# Side-chain edits in a minibinder against a DUF4440 domain-containing protein

The target was a DUF4440 domain-containing protein from Actinomycetota: MEWEELLELEHRGWRSLCDGTGADFYGRLMTENGVMVLAHGHVFHRQNVIDSLSEAPPWRTYEITEERIIPLSESSAVLVYRGRAYREGADPVFTALMSSVYVRRGTEWALAVYQQTPVLEAVT

The starting design was a 92-residue minibinder: GLDIRALPYFVQDLYAIVLNMIAKHLRLRRRARDSGTDADRRAAREARRKAAEWIRMFIEAVALYSDEAEPLKRELRAALNGEGALGRRLAQ

Backbone model:
């Protein structure tokens, strides 16, 4: 119910990464002190995210699977899931276990922490 | 040389961002030359500052996977000035 709203927000975020509107979407969604902890080893504050996504090539599509919600309070929760991102081809080019920490601000949810734990495939 | 395609995809995505930021700076520099306005000059300088910051972050990530990060850094810094094969291509 209320937690299903968080999953829908996560889907909207991924769609924004596919259609080139991610800087606008995450720039409005993130809390002022929010951060993204990204697979490349850097921590991005909100302006870093806006700058990055303004220049990032979009994904073709994505998948969210294995989602679960961990309530932290009446006004905060963590959405945990497996994310996959696709460019050309049938296989994902990026897979990560994701944690999105949402907090309620008035009547709306905002993103306080977004963390990627990359799933690296073995080289053979 | 260093093959960017051999690095993890999240490092390759940083490379793509860096190239786009260099191209943006070069476009804004050209606009500033054409217009001569202080506003366009400031925009070009800000875009350059951001591109330089992103080059450093990308090179740090590359260095975790390759000993050949330094030649790539030099290539990207030259490109930021519109120089070299890469810089000339990004300036188009």
């Amino acid at each position: 119910m209320e937690w299903e709203e968080l999953l829908e927000l996560e889907h909207r975020g991924w769609r924004s990464l596919c259609d080139g509107t991610g800087a606008d979407f995450y720039g409005r969604l993130m809390t002022e002190n929010g951060v993204m902890v990204l697979a490349h080893g850097h921590v991005f504050h909100r302006q870093n995210v806006i700058d990055s996504l303004s220049e990032a090539p979009p994904w073709r599509t994505y998948e969210i699977t294995e989602e679960r919600i961990i309530p932290l309070s009446e006004s905060s929760a963590v959405l945990v899931y497996r994310g996959r991102a696709y460019r050309e081809g049938a296989d994902p080019v990026f897979t990560a276990l994701m944690s999105s920490v949402y907090v309620r601000r008035g009547t709306e949810w905002a993103l306080a922490v977004y963390q990627q734990t990359p799933v690296l495939e073995a080289v053979t | 040389g260093l093959d960017i395609r051999a690095l993890p995809y999240f490092v390759q995505d940083l490379y793509a961002i860096v190239l786009n930021m260099i191209a943006k700076h070069l476009r804004l520099r050209r606009r500033a030359r054409d217009s001569g306005t202080d506003a366009d000059r400031r925009a070009a300088r800000e875009a350059r500052r951001k591109a330089a910051e992103w080059i450093r972050m990308f090179i740090e990530a590359v260095a975790l996977y390759s000993d050949e990060a330094e030649p790539l850094k030099r290539e990207l810094r030259a490109a930021l000035n519109g120089e070299g094969a890469l810089g000339r291509r990004l300036a188009q």

The site on the target combined a polar helix (Q47, N48, D51, S52 and E55), strand residues (H42, F44, V93, F94 and P118) and neighbouring loops (including A39, H40, A56, P57 and R87). The binder met it with helix 1, using positions between 9 and 24, and helix 2, using positions between 50 and 60.

All structures and outcomes described here were computed, and none was measured in an experiment. Each variant was made from the best design so far, called the parent, and compared with it.

## 1. K50R

K50, on binder helix 2, lay against the target's D51 and formed a salt bridge with it. Changing it to arginine gave a predicted loss, so the parent stayed. R50 kept the salt bridge but no longer packed against D51. Charge alone was apparently not enough, and lysine's slimmer end may have fitted better than the broad guanidinium group.

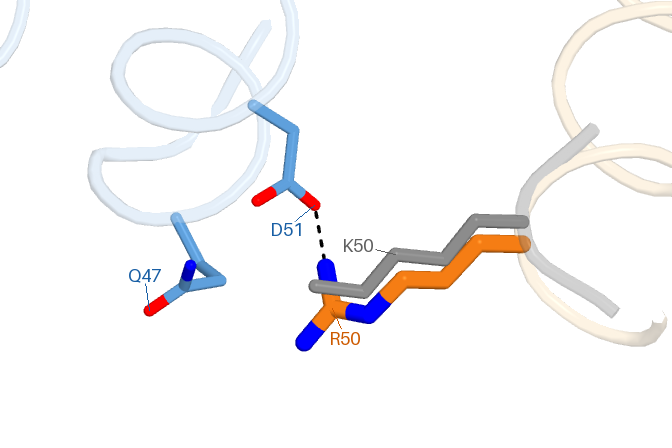
K50R, with the old side chain in gray, the new one in orange and target residues Q47 and D51 in blue. In every panel, a dashed line is a polar contact in that particular model; some don't hold up in repeat predictions, and the text doesn't count them.

## 2. F10Y

Tyrosine replaced F10 of binder helix 1, whose ring rested on target residues A39, H40, F94 and P118. The variant scored about level with the parent and was not kept. Y10 touched the same residues, and the binder's I17 picked up the target's S52. The patch seemed to accept a hydroxyl without rewarding it.

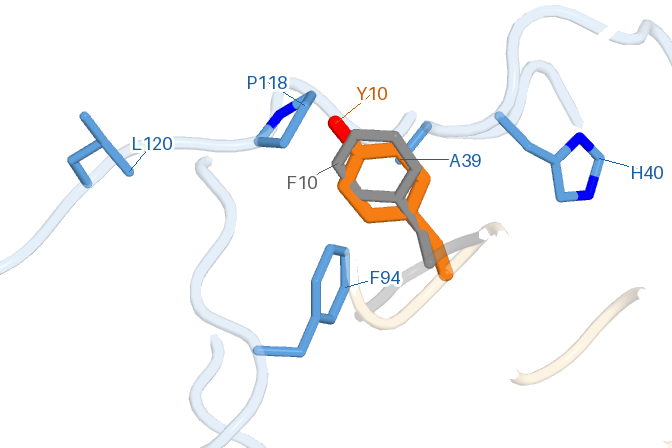
F10Y beside target residues A39, H40, F94 and P118.

## 3. F10Y and K50Y

Here F10Y, at the patch around the target's F94, was paired with a tyrosine in place of K50, the binder's salt-bridge partner for target D51. The result was a poorer predicted binder, and both edits were dropped.

Y10 held the old contacts, while Y50 packed against D51 with a hydrogen bond instead of the salt bridge. Helix 1 also shifted its contacts, gaining the target's S52 but losing A56 and P57, among other changes. Because F10Y alone had been neutral, K50Y was the likelier cause, perhaps through the missing charge.

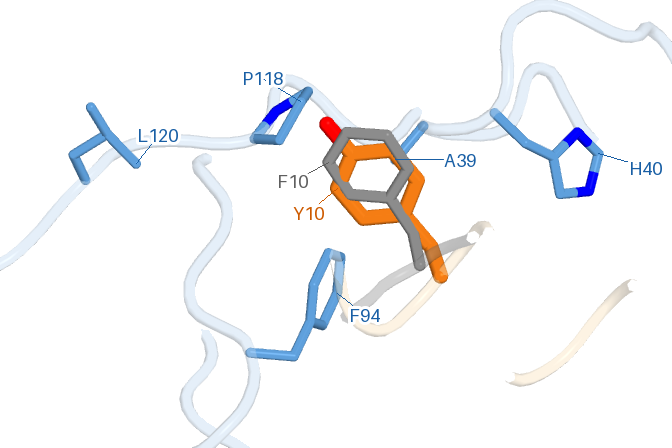
The F10Y edit with target residues A39, H40, F94 and P118.

## 4. E60K

This edit reversed the charge of E60, which leaned on the target's H42 from binder helix 2. Predicted binding was essentially unchanged, and glutamate stayed. K60 also lay against H42, suggesting that this contact depended little on the sign of the charge.

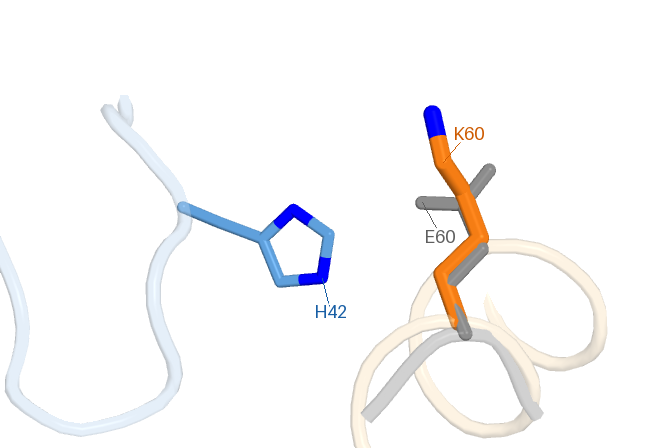
E60K next to the target's H42.

## 5. I17H

I17 sat midway along binder helix 1, against target residues E55 and A56. With histidine there, the variant scored far below the parent and was discarded. It could not be placed reliably on the target, so there were no new contacts to interpret. A flat, polar ring may have been a poor substitute for a compact, branched hydrocarbon.

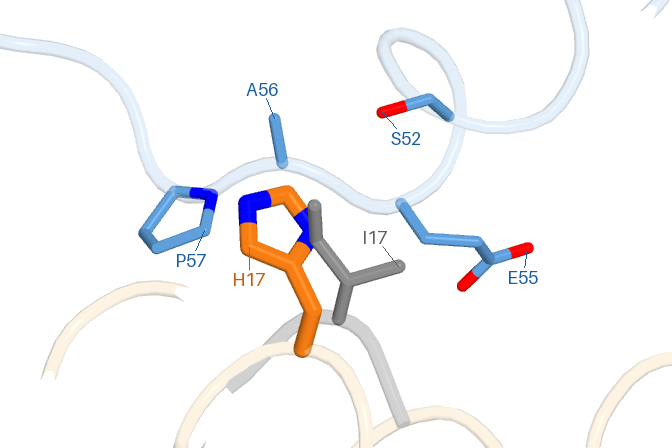
I17H with target residues S52, E55, A56 and P57.

## 6. N20R

One turn further along, the binder's N20 touched the target's E55 and hydrogen-bonded to its backbone. Arginine at this position was expected to hurt and was not adopted. R20 preserved both interactions, but the salt bridge from the binder's K24 to E55 disappeared. The long, positive side chain may have crowded its neighbours, although the contacts did not establish that the missing bridge caused the loss.

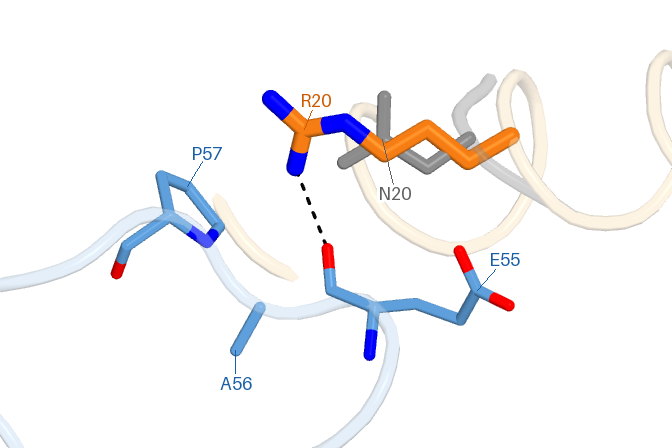
N20R near target residues E55, A56 and P57.

## 7. F10Q

Glutamine took the place of the binder's F10, removing the ring that met target residues A39, H40, F94 and P118. Neither a predicted gain nor a loss followed, and the parent was retained. Q10 reached A39, H40 and F94 but not P118, so both the ring and the P118 contact appeared dispensable.

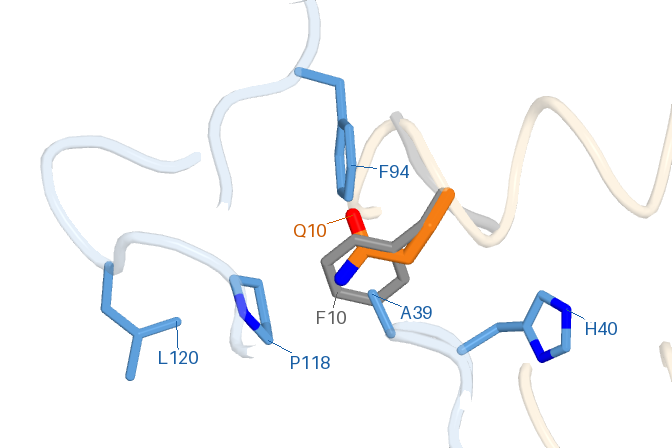
F10Q facing target residues A39, H40, F94 and P118.

## 8. I17M and E60H

The binder's I17, against target E55 and A56, became methionine, while its E60, against target H42, became histidine. Together they produced a large predicted loss, and neither was carried forward. No dependable arrangement of the complex emerged. The earlier tolerance of E60K and sensitivity to I17H pointed toward position 17, where isoleucine's branched shape may have mattered, but neither of these edits was tested alone.

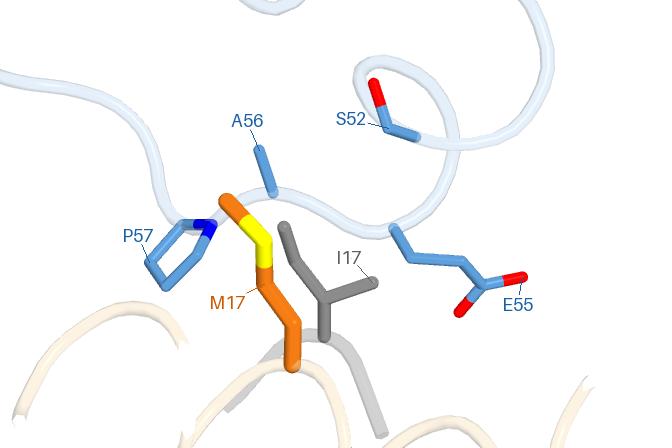
The I17M edit among target residues S52, E55, A56 and P57.

## 9. L14F

L14 on binder helix 1 touched only the target's H40. Replacing it with phenylalanine made a far better predicted binder, which became the new parent.

F14 lay against both H40 and H42 of the target, and on helix 2 the binder's W54 gained a contact with target N48. The larger, flat side chain probably filled space that leucine had left open. Aromatic rings also tend to pack well against histidine, which would suit this part of the site.

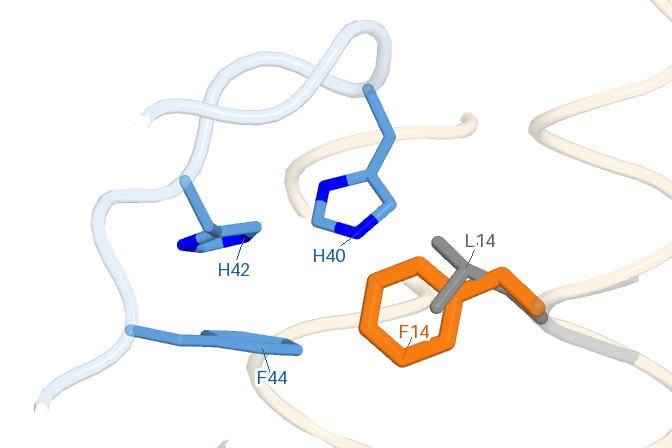
L14F with target residues H40, H42 and F44.

## 10. F10P

In the parent now carrying F14, proline replaced the binder's F10, the ring against target A39, H40, F94 and P118. This variant scored about the same and was set aside. P10 retained all of those neighbours except P118, and the binder's I17 reached the target's S52. Proline often disrupts helices, but its place near the start of helix 1 may have made it tolerable.

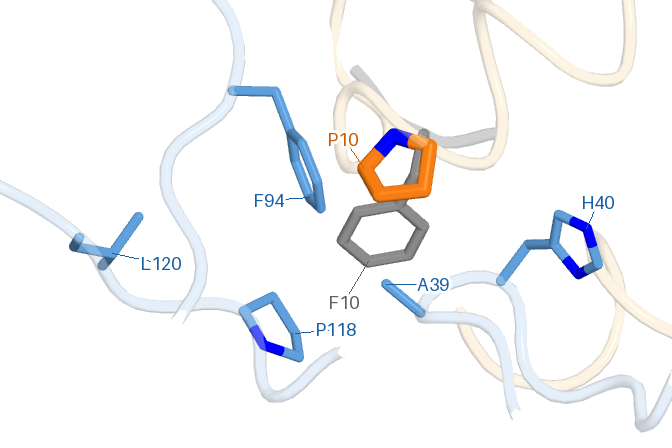
F10P alongside target residues A39, H40, F94 and P118.

## 11. F14T and M57N

Threonine replaced the binder's F14, which covered target H40 and H42. Asparagine replaced M57 on helix 2, which packed against target H42 and F44 and made a backbone hydrogen bond to H42. The pair was expected to hurt greatly, so the parent stood.

The modelled complex was too uncertain to assign contacts. Both edits exchanged a large nonpolar side chain for a small polar one, plausibly stripping away the packing around H42, though their shares of the loss could not be separated.

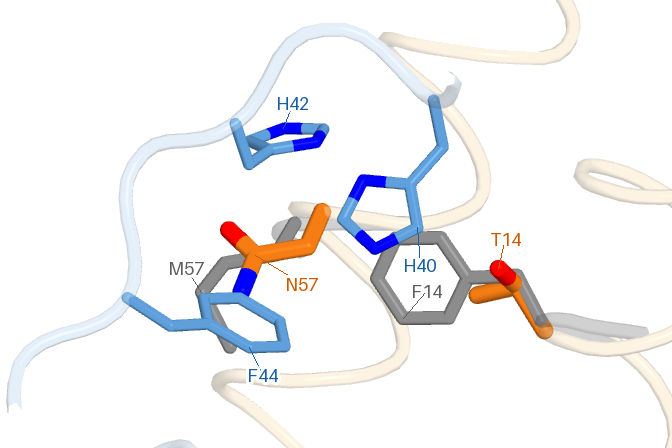
F14T and M57N with target residues H40, H42 and F44.

## 12. M21I

M21 of binder helix 1, which spanned the target's D51 and E55, was changed to isoleucine. Predicted binding hardly moved, and methionine remained. I21 touched E55 alone. Elsewhere the binder's F14 gained target F44, while its K24 lost the salt bridge to E55. These changes either offset one another or mattered little.

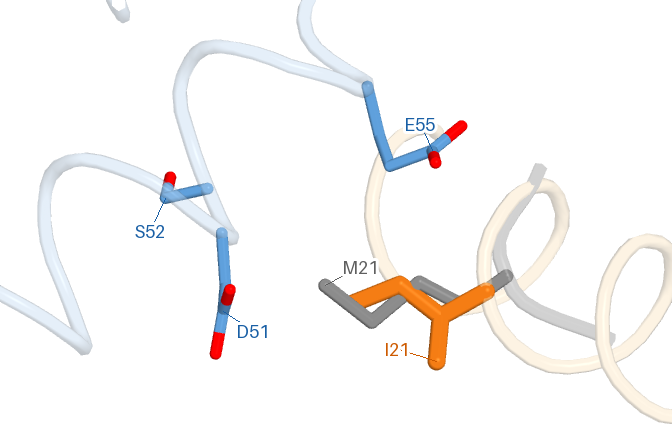
M21I opposite target residues D51, S52 and E55.

## 13. W54Y

In the parent, W54 on binder helix 2 rested against the target's F44, N48, D51 and S52. Tyrosine in its place brought a predicted gain, and this variant became the parent.

Y54 still packed against F44, N48 and D51, and it added hydrogen bonds to D51 and to the side chain and backbone of N48. It no longer touched S52, which the binder's I17 now reached. The binder's F10 also gained target L120, while its F14 lost target H42. A smaller ring may have settled more comfortably against the target helix; how much the hydrogen bonds added was unclear.

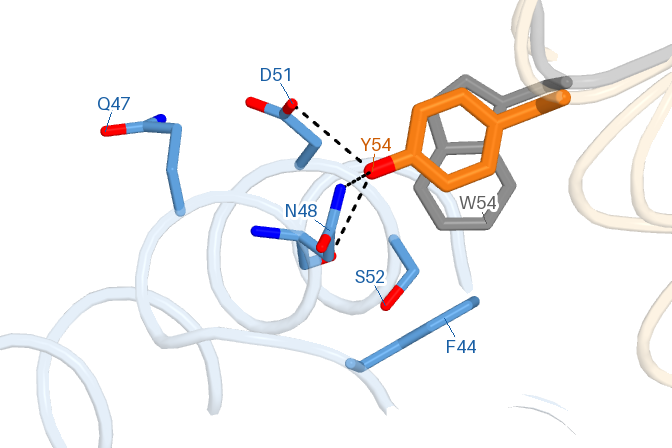
W54Y among target residues F44, N48, D51 and S52.

## 14. D13N and Y54F

D13 on binder helix 1, salt-bridged to the target's R87, became asparagine. At the same time Y54 became phenylalanine, removing the hydroxyl from a residue that hydrogen-bonded to target N48 and D51. The variant scored above the parent, and both edits were carried forward.

N13 held R87 through a hydrogen bond. F54 packed against target F44, N48, D51 and S52, and the binder's neighbouring E53 now hydrogen-bonded to N48. Contacts from binder F10 to target L120 and from binder M21 to target D51 were lost. Ring size and fit at position 54 may have mattered more than hydrogen bonding, but the gain could not be assigned to either edit alone.

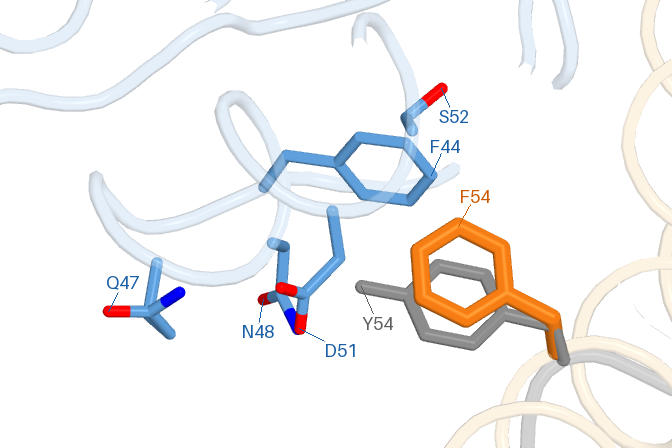
The Y54F edit with target residues F44, N48, D51 and S52.

## 15. A47S

Serine was placed at A47, a residue on binder helix 2 with no consistent contact with the target. The edit was expected neither to help nor to hurt, and it was left out. S47 likewise made no lasting contact, which probably explained the indifference.

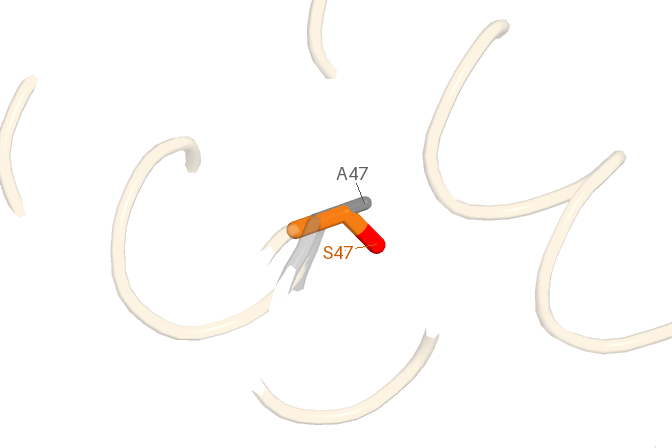
A47S on the binder, with no target residue near enough to be drawn.

## 16. K24I and F54W

Isoleucine replaced K24 on binder helix 1, the salt-bridge partner of target E55. Tryptophan returned to position 54, where phenylalanine had met target F44, N48, D51 and S52. This was a far poorer predicted binder, and the parent was kept.

I24 only grazed E55, and W54 lacked the contact with D51, which the binder's M21 regained. The binder also lost F14's packing against target F44 and E53's hydrogen bond to target N48. The bulky indole may have displaced its neighbours, in keeping with variant 13, although a contribution from K24I could not be excluded.

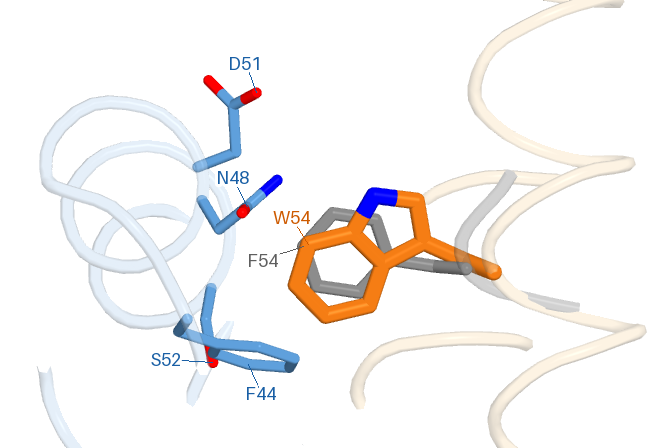
The F54W edit beside target residues F44, N48, D51 and S52.

## 17. K24R

The binder's K24, paired with the target's E55, was exchanged for arginine, preserving its charge. The variant scored on a par with the parent and did not replace it. R24 scarcely reached E55, while the binder's Y9 gained a contact with target R87. As in variant 12, the salt bridge vanished at no evident cost, suggesting that it contributed little.

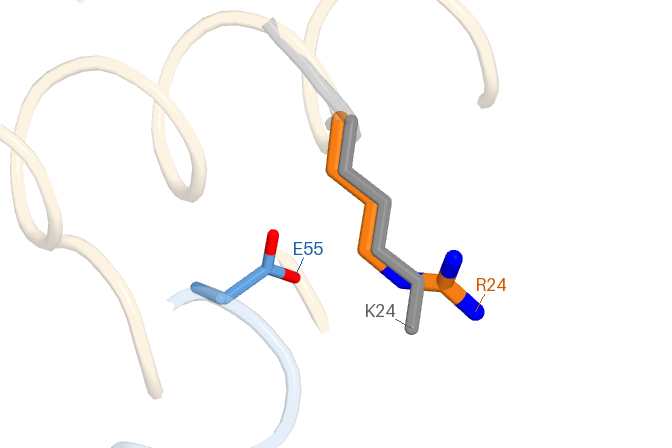
K24R near the target's E55.

## 18. E53L

Leucine replaced E53 on binder helix 2, which hydrogen-bonded to the target's N48. There was no appreciable predicted change, so glutamate stayed. L53 only brushed N48, and the binder's M21 recovered its contact with target D51. The hydrogen bond was probably worth little, as is common when water can satisfy the same groups.

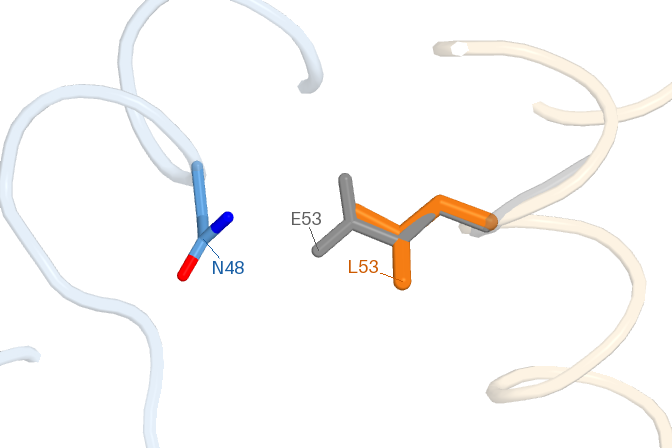
E53L next to the target's N48.

## The best design and what the target wants

Variant 14 was the best design overall and a far better predicted binder than the start, with a confidently modelled interface. It carried D13N, L14F and W54F, the last reached by way of tyrosine.

Its sequence was: GLDIRALPYFVQNFYAIVLNMIAKHLRLRRRARDSGTDADRRAAREARRKAAEFIRMFIEAVALYSDEAEPLKRELRAALNGEGALGRRLAQ

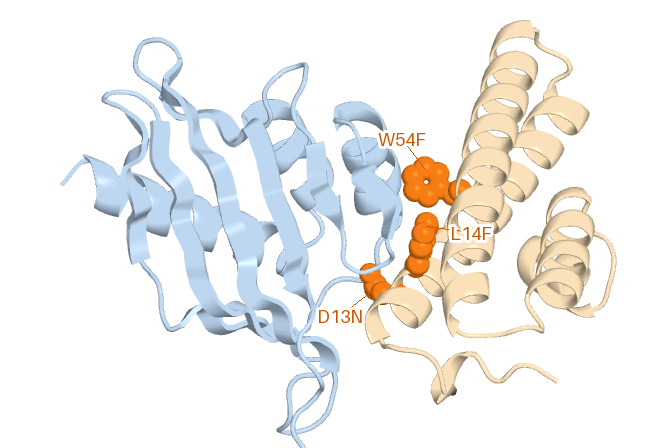
The whole final complex, with the target in pale blue, the binder in pale orange and the side chains that differ from the start as orange spheres.

The predictions favored well-fitted nonpolar side chains at the centre of the interface. The clearest case was phenylalanine at binder position 14, beside the target's H40 and F44. At position 54, against the target helix, they favored a single aromatic ring over tryptophan. They also supported keeping isoleucine at 17, against target E55 and A56, and probably methionine at 57, over target H42 and F44, though that residue was changed only in a pair.

Among the binder's polar positions, the predictions favored lysine at 50 for target D51 and asparagine at 20 for the backbone of target E55. A neutral asparagine at 13 served as a partner for target R87, at least alongside F54. Binder positions 10, 21, 47, 53 and 60 tolerated the single edits tried, and 24 accepted arginine.

The binder edits to avoid, by these predictions, were histidine at 17, arginine at 20 or 50, and a return to tryptophan at 54. Paired edits also cast doubt on methionine at 17, isoleucine at 24, tyrosine at 50, and small polar side chains at 14 and 57.